User: An arginine stands out on a strand of this target, a MarR family DNA-binding transcriptional regulator from Roseobacteraceae. Facing it is a helical minibinder of 70 residues.

Target sequence: MSEHQKTEDFPFNSPEQLARYLPYLITRLSNRWRTGQDAELKTLGIQGASMRIMSCLAAYNQLTVNEVSVLSVTEQSTVSRLVEQLVSQGLARRKIDEIDQRVRRVSLTAKGRKKLAETAPIVNAGYQNMIEGIDPDDLAVCIDALQAMLKKVRVHDL

Starting binder: SPPKFTEKEVSRVRDEFDKFPYEELEESEKDPMAFVKKNRDLFKDMGKSDEELDELILYAFKEYMKQINQ

This is the structural model for those sequences.
Amino acid sequence: MSEHQKTEDFPFNSPEQLARYLPYLITRLSNRWRTGQDAELKTLGIQGASMRIMSCLAAYNQLTVNEVSVLSVTEQSTVSRLVEQLVSQGLARRKIDEIDQRVRRVSLTAKGRKKLAETAPIVNAGYQNMIEGIDPDDLAVCIDALQAMLKKVRVHDL
Amino acid sequence: SPPKFTEKEVSRVRDEFDKFPYEELEESEKDPMAFVKKNRDLFKDMGKSDEELDELILYAFKEYMKQINQ
């Protein structure tokens, strides 16, 4: 190996090494993004986790609670509770598959789609601010690398 | 007491309402029968008469709006 071996290898001897360790960086970025997004969405009366569940439902149309849990990266018991809240607010509704009654699906209502659309200016502005000044080609490479890493550590088909 | 429409029939109609702009559904509460007549053709393949379709769509619409506005 060259004398310039990366200093991001575990275990770490300095704050600089830790700051460049990719799993740590991903964790910090995710938490900061989510915390800021949750604060902004509060003005619309929606929890960030609920918005992310609604986004999954909008993209996939109908999902089981387990599928939502995987896609939204949210524990299944928490998804179940938040889906109940969305249903009580008229933003989502449940149906049982008439062919296979063991299958329970959740979908977004017209009211839920409107509520999700109301979050778009806040979410889009936050995203644009986060990526401001990053070369679009560099961002595309970053996304591709993250998706490739996700496949290597994946424990679900989704 | 027995339901006039099956859950399958009501569910199929409600699935279409999920796709509507909420504002159109909300405005249609002022004249539900106008909404029913305007949209009857979306469900013509269900094998029902126009009168049966109107009744089904009206029932499903009122139930949908009641549920989502709880």

How do the two meet?

Model: The structures and every shift in binding are computed, with no measurement to confirm them. That arginine, the target's Arg93, forms salt bridges with Asp15 and Asp18 on the binder's first helix. The binder's second and fourth helices meet the target helix carrying Ala110, Lys111 and Lys114. Each round makes substitutions in the template, the best binder so far.

User: Is binding gained or reduced with p.Lys8Tyr and p.Ser11Trp?

Model: Reduced, by prediction, so the template stays. In the first helix, Tyr8 rests against the target's Glu98 as lysine did, while Trp11 grazes its Lys95 and Glu98 where serine grazed Arg93 and Lys95. The rings may suit this charged surface poorly, but their effects can't be separated.

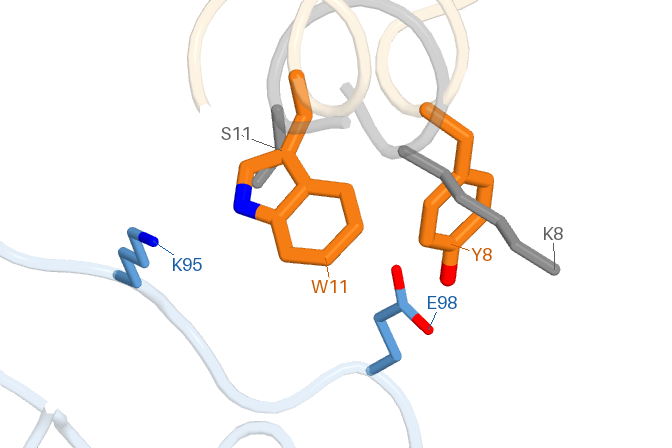
Substitutions p.Lys8Tyr and p.Ser11Trp near target Lys95 and Glu98, with old side chains gray, new ones orange and target residues blue. Each close-up shows one of several predicted models, with close polar atoms joined by dashes; the text counts only contacts that most of the models share.

User: Could p.Asp18Leu with p.Tyr22Asp cost the binder some of its grip?

Model: Yes, the predicted grip loosens sharply, and both are dropped. Asp18 had its salt bridge to the target's Arg93, a hydrogen bond to Ser107 and a backbone hydrogen bond with Arg113. Tyr22, in the second helix, lay against the target's Ala110, Lys111 and Lys114. The variant has no reliable placement, and either change could be responsible.

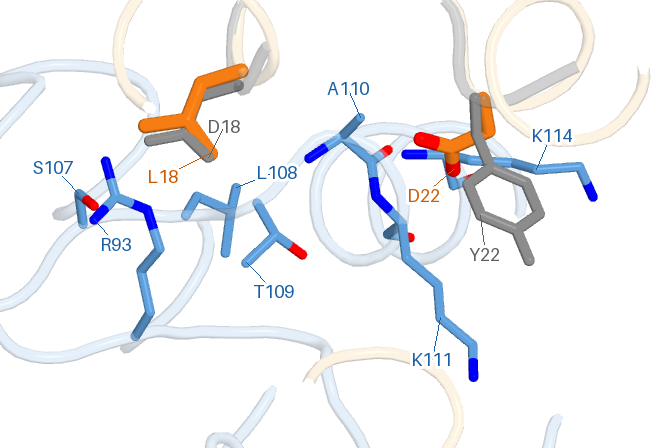
Substitutions p.Asp18Leu and p.Tyr22Asp, overlaid on the template's pose near target Arg93, Ser107, Ala110, Lys111 and Lys114.

User: Tell me if p.Glu23Phe compromises binding.

Model: Yes, predicted binding is badly compromised, so the glutamate stays. From the second helix it leans on the target's Lys114 and pairs with its charge. Phenylalanine keeps no lasting contact, suggesting that this lysine prefers a flexible, acidic neighbor.

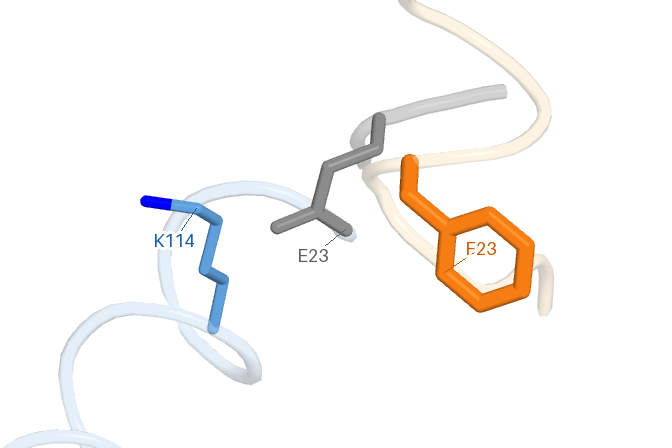
Substitution p.Glu23Phe beside target Lys114.

User: Report the expected outcome of p.Tyr64Ile relative to the template.

Model: Likely much impaired, and it is discarded. Tyr64, in the fourth helix, hydrogen-bonds to the backbone of the target's Ala110. Isoleucine has no hydroxyl and only brushes Arg93. Binder Gln67 gains a hydrogen bond to Arg93, but Asp15 loses its salt bridge there, and Ile68 trades the target's Gly90 for packing on Lys111.

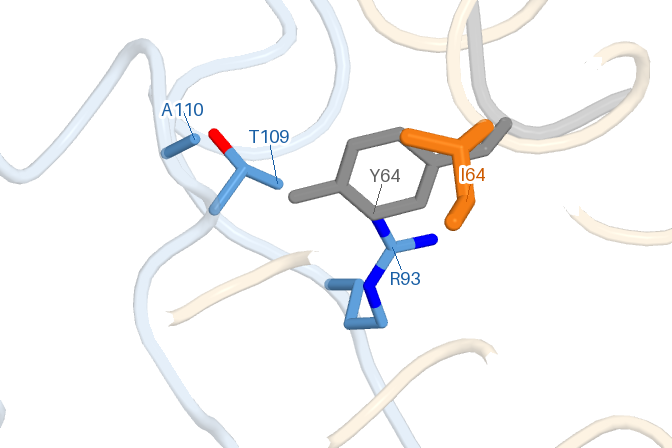
Substitution p.Tyr64Ile near target Arg93, Thr109 and Ala110.

User: Is p.Tyr64Met likely to hurt the interaction?

Model: Yes, it likely hurts a great deal, and tyrosine stays. Methionine also loses the bond to the target's Ala110, and binder Asp15, Gln67 and Ile68 rearrange much as before. Since neither a branched nor a flexible hydrophobe serves, the tyrosine's ring and hydroxyl probably help seat the binder.

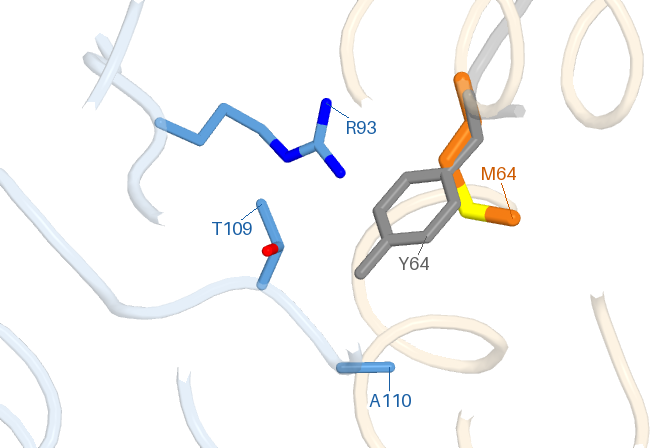
Substitution p.Tyr64Met near target Arg93, Thr109 and Ala110.

User: Does p.Tyr22Asn gain binding or reduce it?

Model: It greatly reduces predicted binding and is rejected. With this change alone, the binder has no dependable pose. Asparagine presumably cannot replace the broad ring lying against the target's Ala110, Lys111 and Lys114. Lysines have long hydrocarbon stems, so even a basic patch can offer room for aromatic packing.

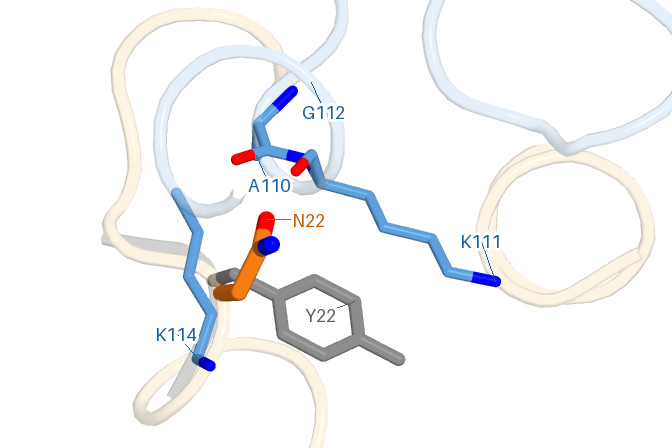
Substitution p.Tyr22Asn, overlaid on the template's pose near target Ala110, Lys111 and Lys114.

User: Could p.Asp18Leu with p.Glu23Asp loosen the grip?

Model: Yes, the modelled grip loosens severely, and neither is kept. Leucine cannot form Asp18's side-chain bonds to the target's Arg93 and Ser107, while Asp23 keeps the charge but has less reach toward Lys114. The pose is too uncertain to read, and the shorter acid can't be judged separately.

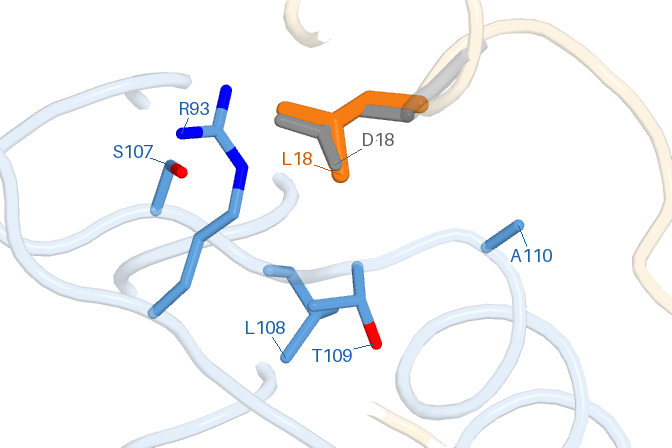
Substitution p.Asp18Leu, overlaid on the template's pose near target Arg93 and Ser107.

User: Tell me whether p.Asp18Tyr compromises binding.

Model: Yes, heavily in the prediction, so aspartate remains. No trustworthy pose emerges. Tyrosine can form hydrogen bonds, but it is bulky and neutral, and the spot by the target's Arg93 and Ser107 appears to need a compact carboxylate.

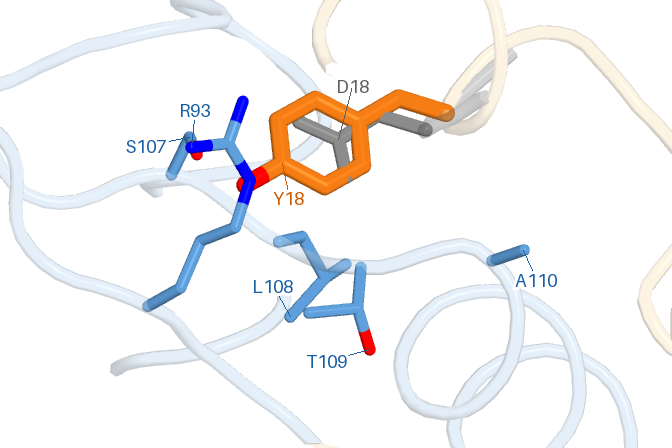
Substitution p.Asp18Tyr, overlaid on the template's pose near target Arg93 and Ser107.

User: What is the expected outcome of p.Glu16Val with p.Ile68Val?

Model: Likely improved, and this becomes the template. Position 16, in the first helix, has no stable target contact either way. Val68, in the fourth, keeps isoleucine's packing on the target's Gly90 and Thr109 and its backbone hydrogen bond with Lys111, and now packs against Lys111 too. Binder Lys19 gains a hydrogen bond to target Asn61, though it nears the like charge of Arg113, and binder Glu23 loses its salt bridge. The smaller Val68 may fit more snugly, but neither substitution can be credited alone.

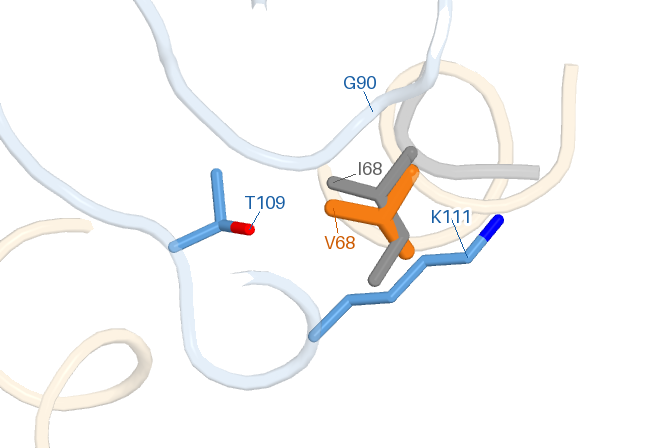
Substitution p.Ile68Val near target Gly90, Thr109 and Lys111.

User: Would p.Ser11Asp hurt the interaction?

Model: No, it is predicted to help, and it joins the template. Serine only skimmed the target's Arg93 and Lys95, whereas aspartate forms a salt bridge with the first and packs against the second. Binder Lys8 also gains a hydrogen bond to the backbone of target Glu98. Another small acid seems to complement this basic strand.

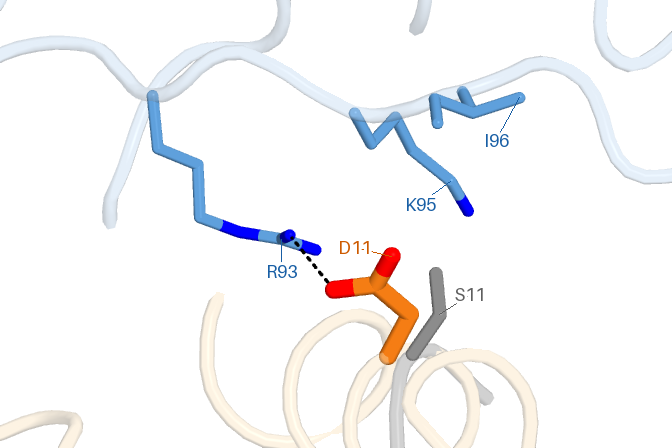
Substitution p.Ser11Asp near target Arg93, Lys95 and Ile96.

User: Is binding gained or reduced with p.Lys8Val and p.Lys48Leu?

Model: Greatly reduced in the prediction, so the template stands. Val8 still touches the target's Glu98 but loses the hydrogen bond to its backbone. Position 48, in a binder loop, has no persistent target contact as either residue. The contacts hardly explain so large a drop.

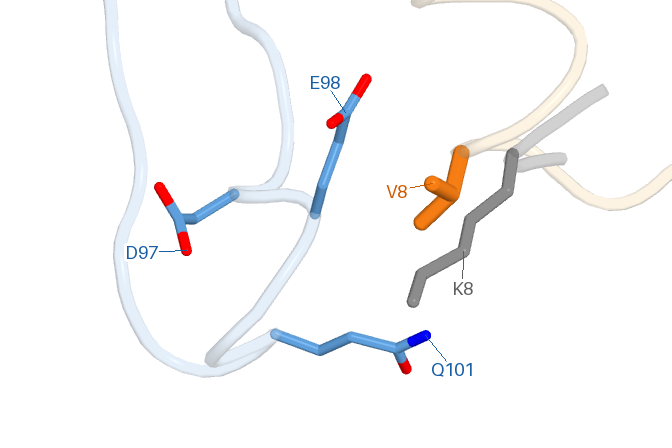
Substitution p.Lys8Val near target Asp97, Glu98 and Gln101.

User: Could p.Glu52Lys with p.Gln67Met cost some grip?

Model: No, the predicted grip stays about as before, and the template is unchanged. Both lie in the fourth helix, where position 52 stays clear of the target. Gln67 brushed the target's Gly90, Ala92 and Arg93, and methionine settles against Arg93 without evident benefit.

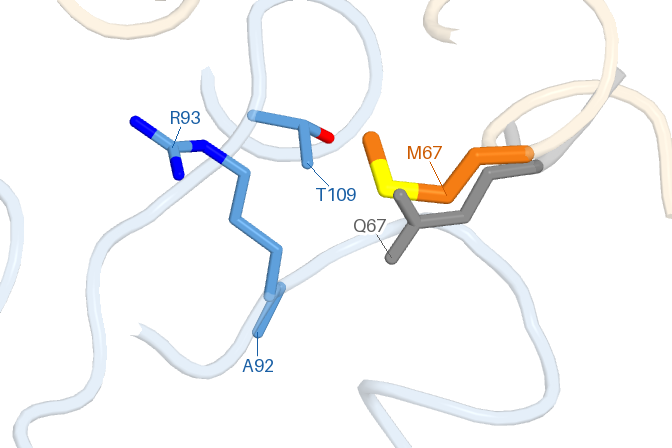
Substitution p.Gln67Met near target Ala92, Arg93 and Thr109.

User: Tell me if p.Ile57Val with p.Gln67Met compromises binding.

Model: No, predicted binding is essentially intact, though neither is adopted. Position 57, also in the fourth helix, makes no regular target contact before or after. Met67 again turns a glancing touch into packing on the target's Arg93, which apparently adds little.

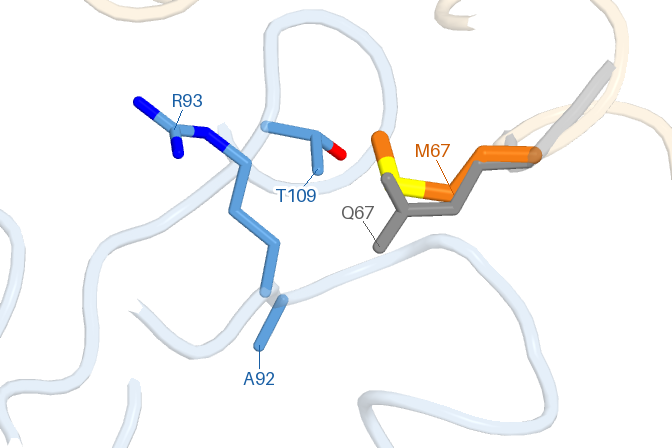
Substitution p.Gln67Met beside target Ala92, Arg93 and Thr109.

User: Report the expected outcome of p.Asp18Phe.

Model: Likely far worse than the template, which keeps aspartate. Phenylalanine offers neither charge for the target's Arg93 nor a hydrogen bond for Ser107, and the binder's placement becomes uncertain. Even with Asp11 now pairing with Arg93, Asp18 seems to be needed.

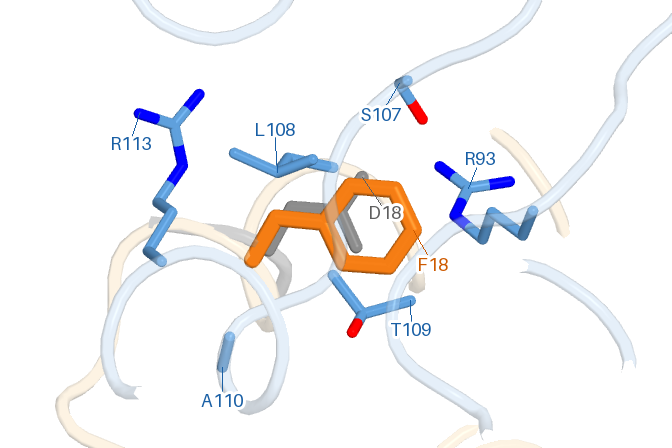
Substitution p.Asp18Phe, overlaid on the template's pose near target Arg93, Ser107 and Arg113.

User: Are p.Arg14Phe and p.Glu27Ala likely to hurt the interaction?

Model: No, it probably stays about the same, and so does the template. Arg14, in the first helix, packs against the target's Arg93 despite their like charges, and phenylalanine keeps the packing without the charge. Position 27, in the second helix, stays off the target. Binder Asp11 swaps packing on target Lys95 for a salt bridge, while Lys8 loses its hydrogen bond.

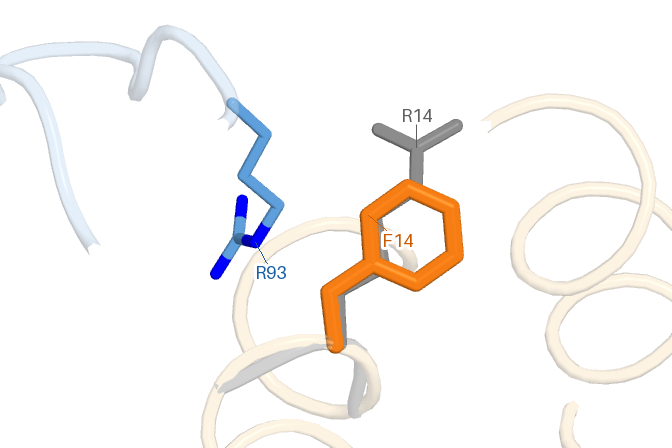
Substitution p.Arg14Phe beside target Arg93.

User: Is binding gained or reduced with p.Lys8Val alone?

Model: Neither; it's predicted to be about unchanged, and lysine stays. Valine keeps the packing on the target's Glu98 without the hydrogen bond, and binder Arg12 picks up a salt bridge to Glu98, perhaps compensating. This points to p.Lys48Leu, alone or in combination, as the cause of that pair's earlier drop.

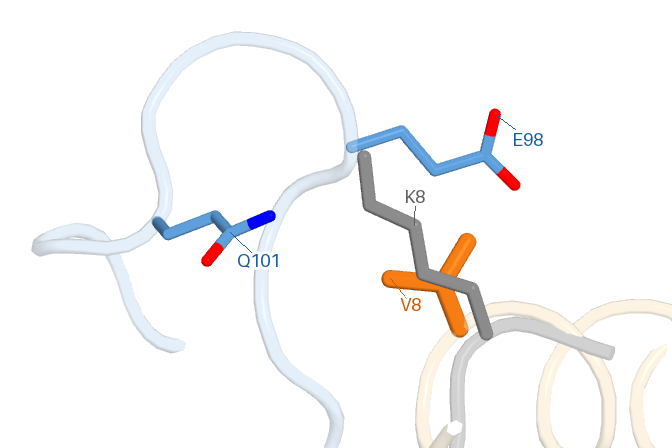
Substitution p.Lys8Val near target Glu98 and Gln101.

User: Could p.Lys48Leu with p.Gln67Met weaken the grip?

Model: Yes, the computed grip weakens greatly, and both are discarded. Leu48 remains off the target, and Met67 merely grazes its Gly90. Binder Lys8 loses its hydrogen bond, and Asp11 its packing on target Lys95. Met67 was tolerated in other pairs, so suspicion again falls on Leu48. It might disturb the binder's loop, but the contacts don't show how.

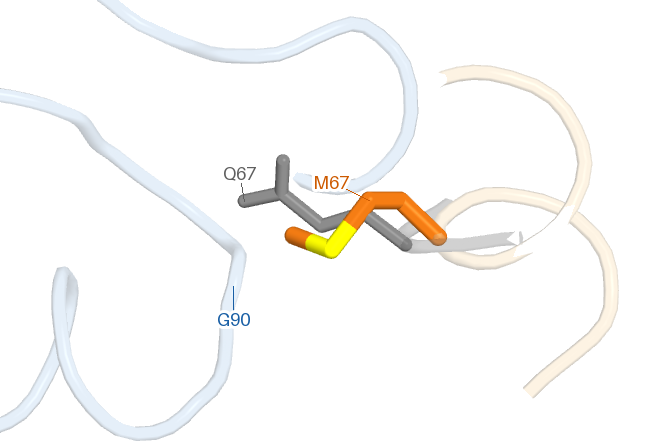
Substitution p.Gln67Met near target Gly90, with the template overlaid on the variant's pose.

User: Tell me if p.Arg14Phe alone compromises binding.

Model: No, predicted binding is about the same, and the template is retained. The ring packs on the target's Arg93 as arginine did, while binder Lys8 loses its hydrogen bond to the Glu98 backbone. Removing a nearby like charge brings no net gain here.

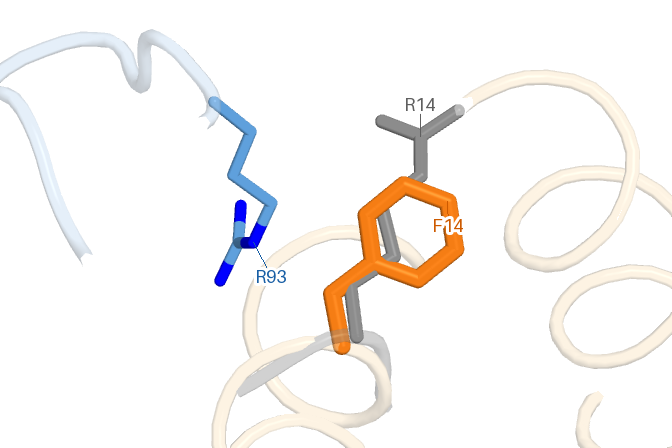
Substitution p.Arg14Phe next to target Arg93.

User: Which design is best overall?

Model: The template carrying p.Ser11Asp, p.Glu16Val and p.Ile68Val. It is predicted to bind far better than the start, with a confidently modelled interface.

Final binder: SPPKFTEKEVDRVRDVFDKFPYEELEESEKDPMAFVKKNRDLFKDMGKSDEELDELILYAFKEYMKQVNQ

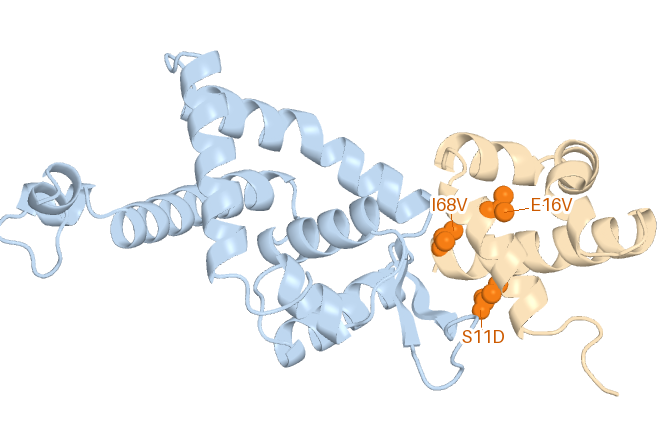
The whole final complex, with the target pale blue, the binder pale orange and side chains that differ from the start as orange spheres.

User: What does this target want from a binder?

Model: The predictions favor small acids at binder positions 11, 15 and 18, all pairing with the target's Arg93, with Asp15 also reaching Lys95 and Asp18 bonding to Ser107. Against the target helix, they favor Tyr22 for broad packing, Tyr64 for its bond to the Ala110 backbone, and glutamate at 23 beside Lys114. A compact valine at 68 fits by the target's Thr109 and Lys111, though its predicted gain is shared with Val16.

Binder positions 8, 14 and 67 look more tolerant, but extra hydrophobic character there earns no predicted advantage. The predictions argue against bulky neutral residues at 18, small polar ones at 22, phenylalanine at 23, aliphatic ones at 64, and paired aromatics at 8 and 11. They also favor keeping Lys48, although it makes no steady contact with the target.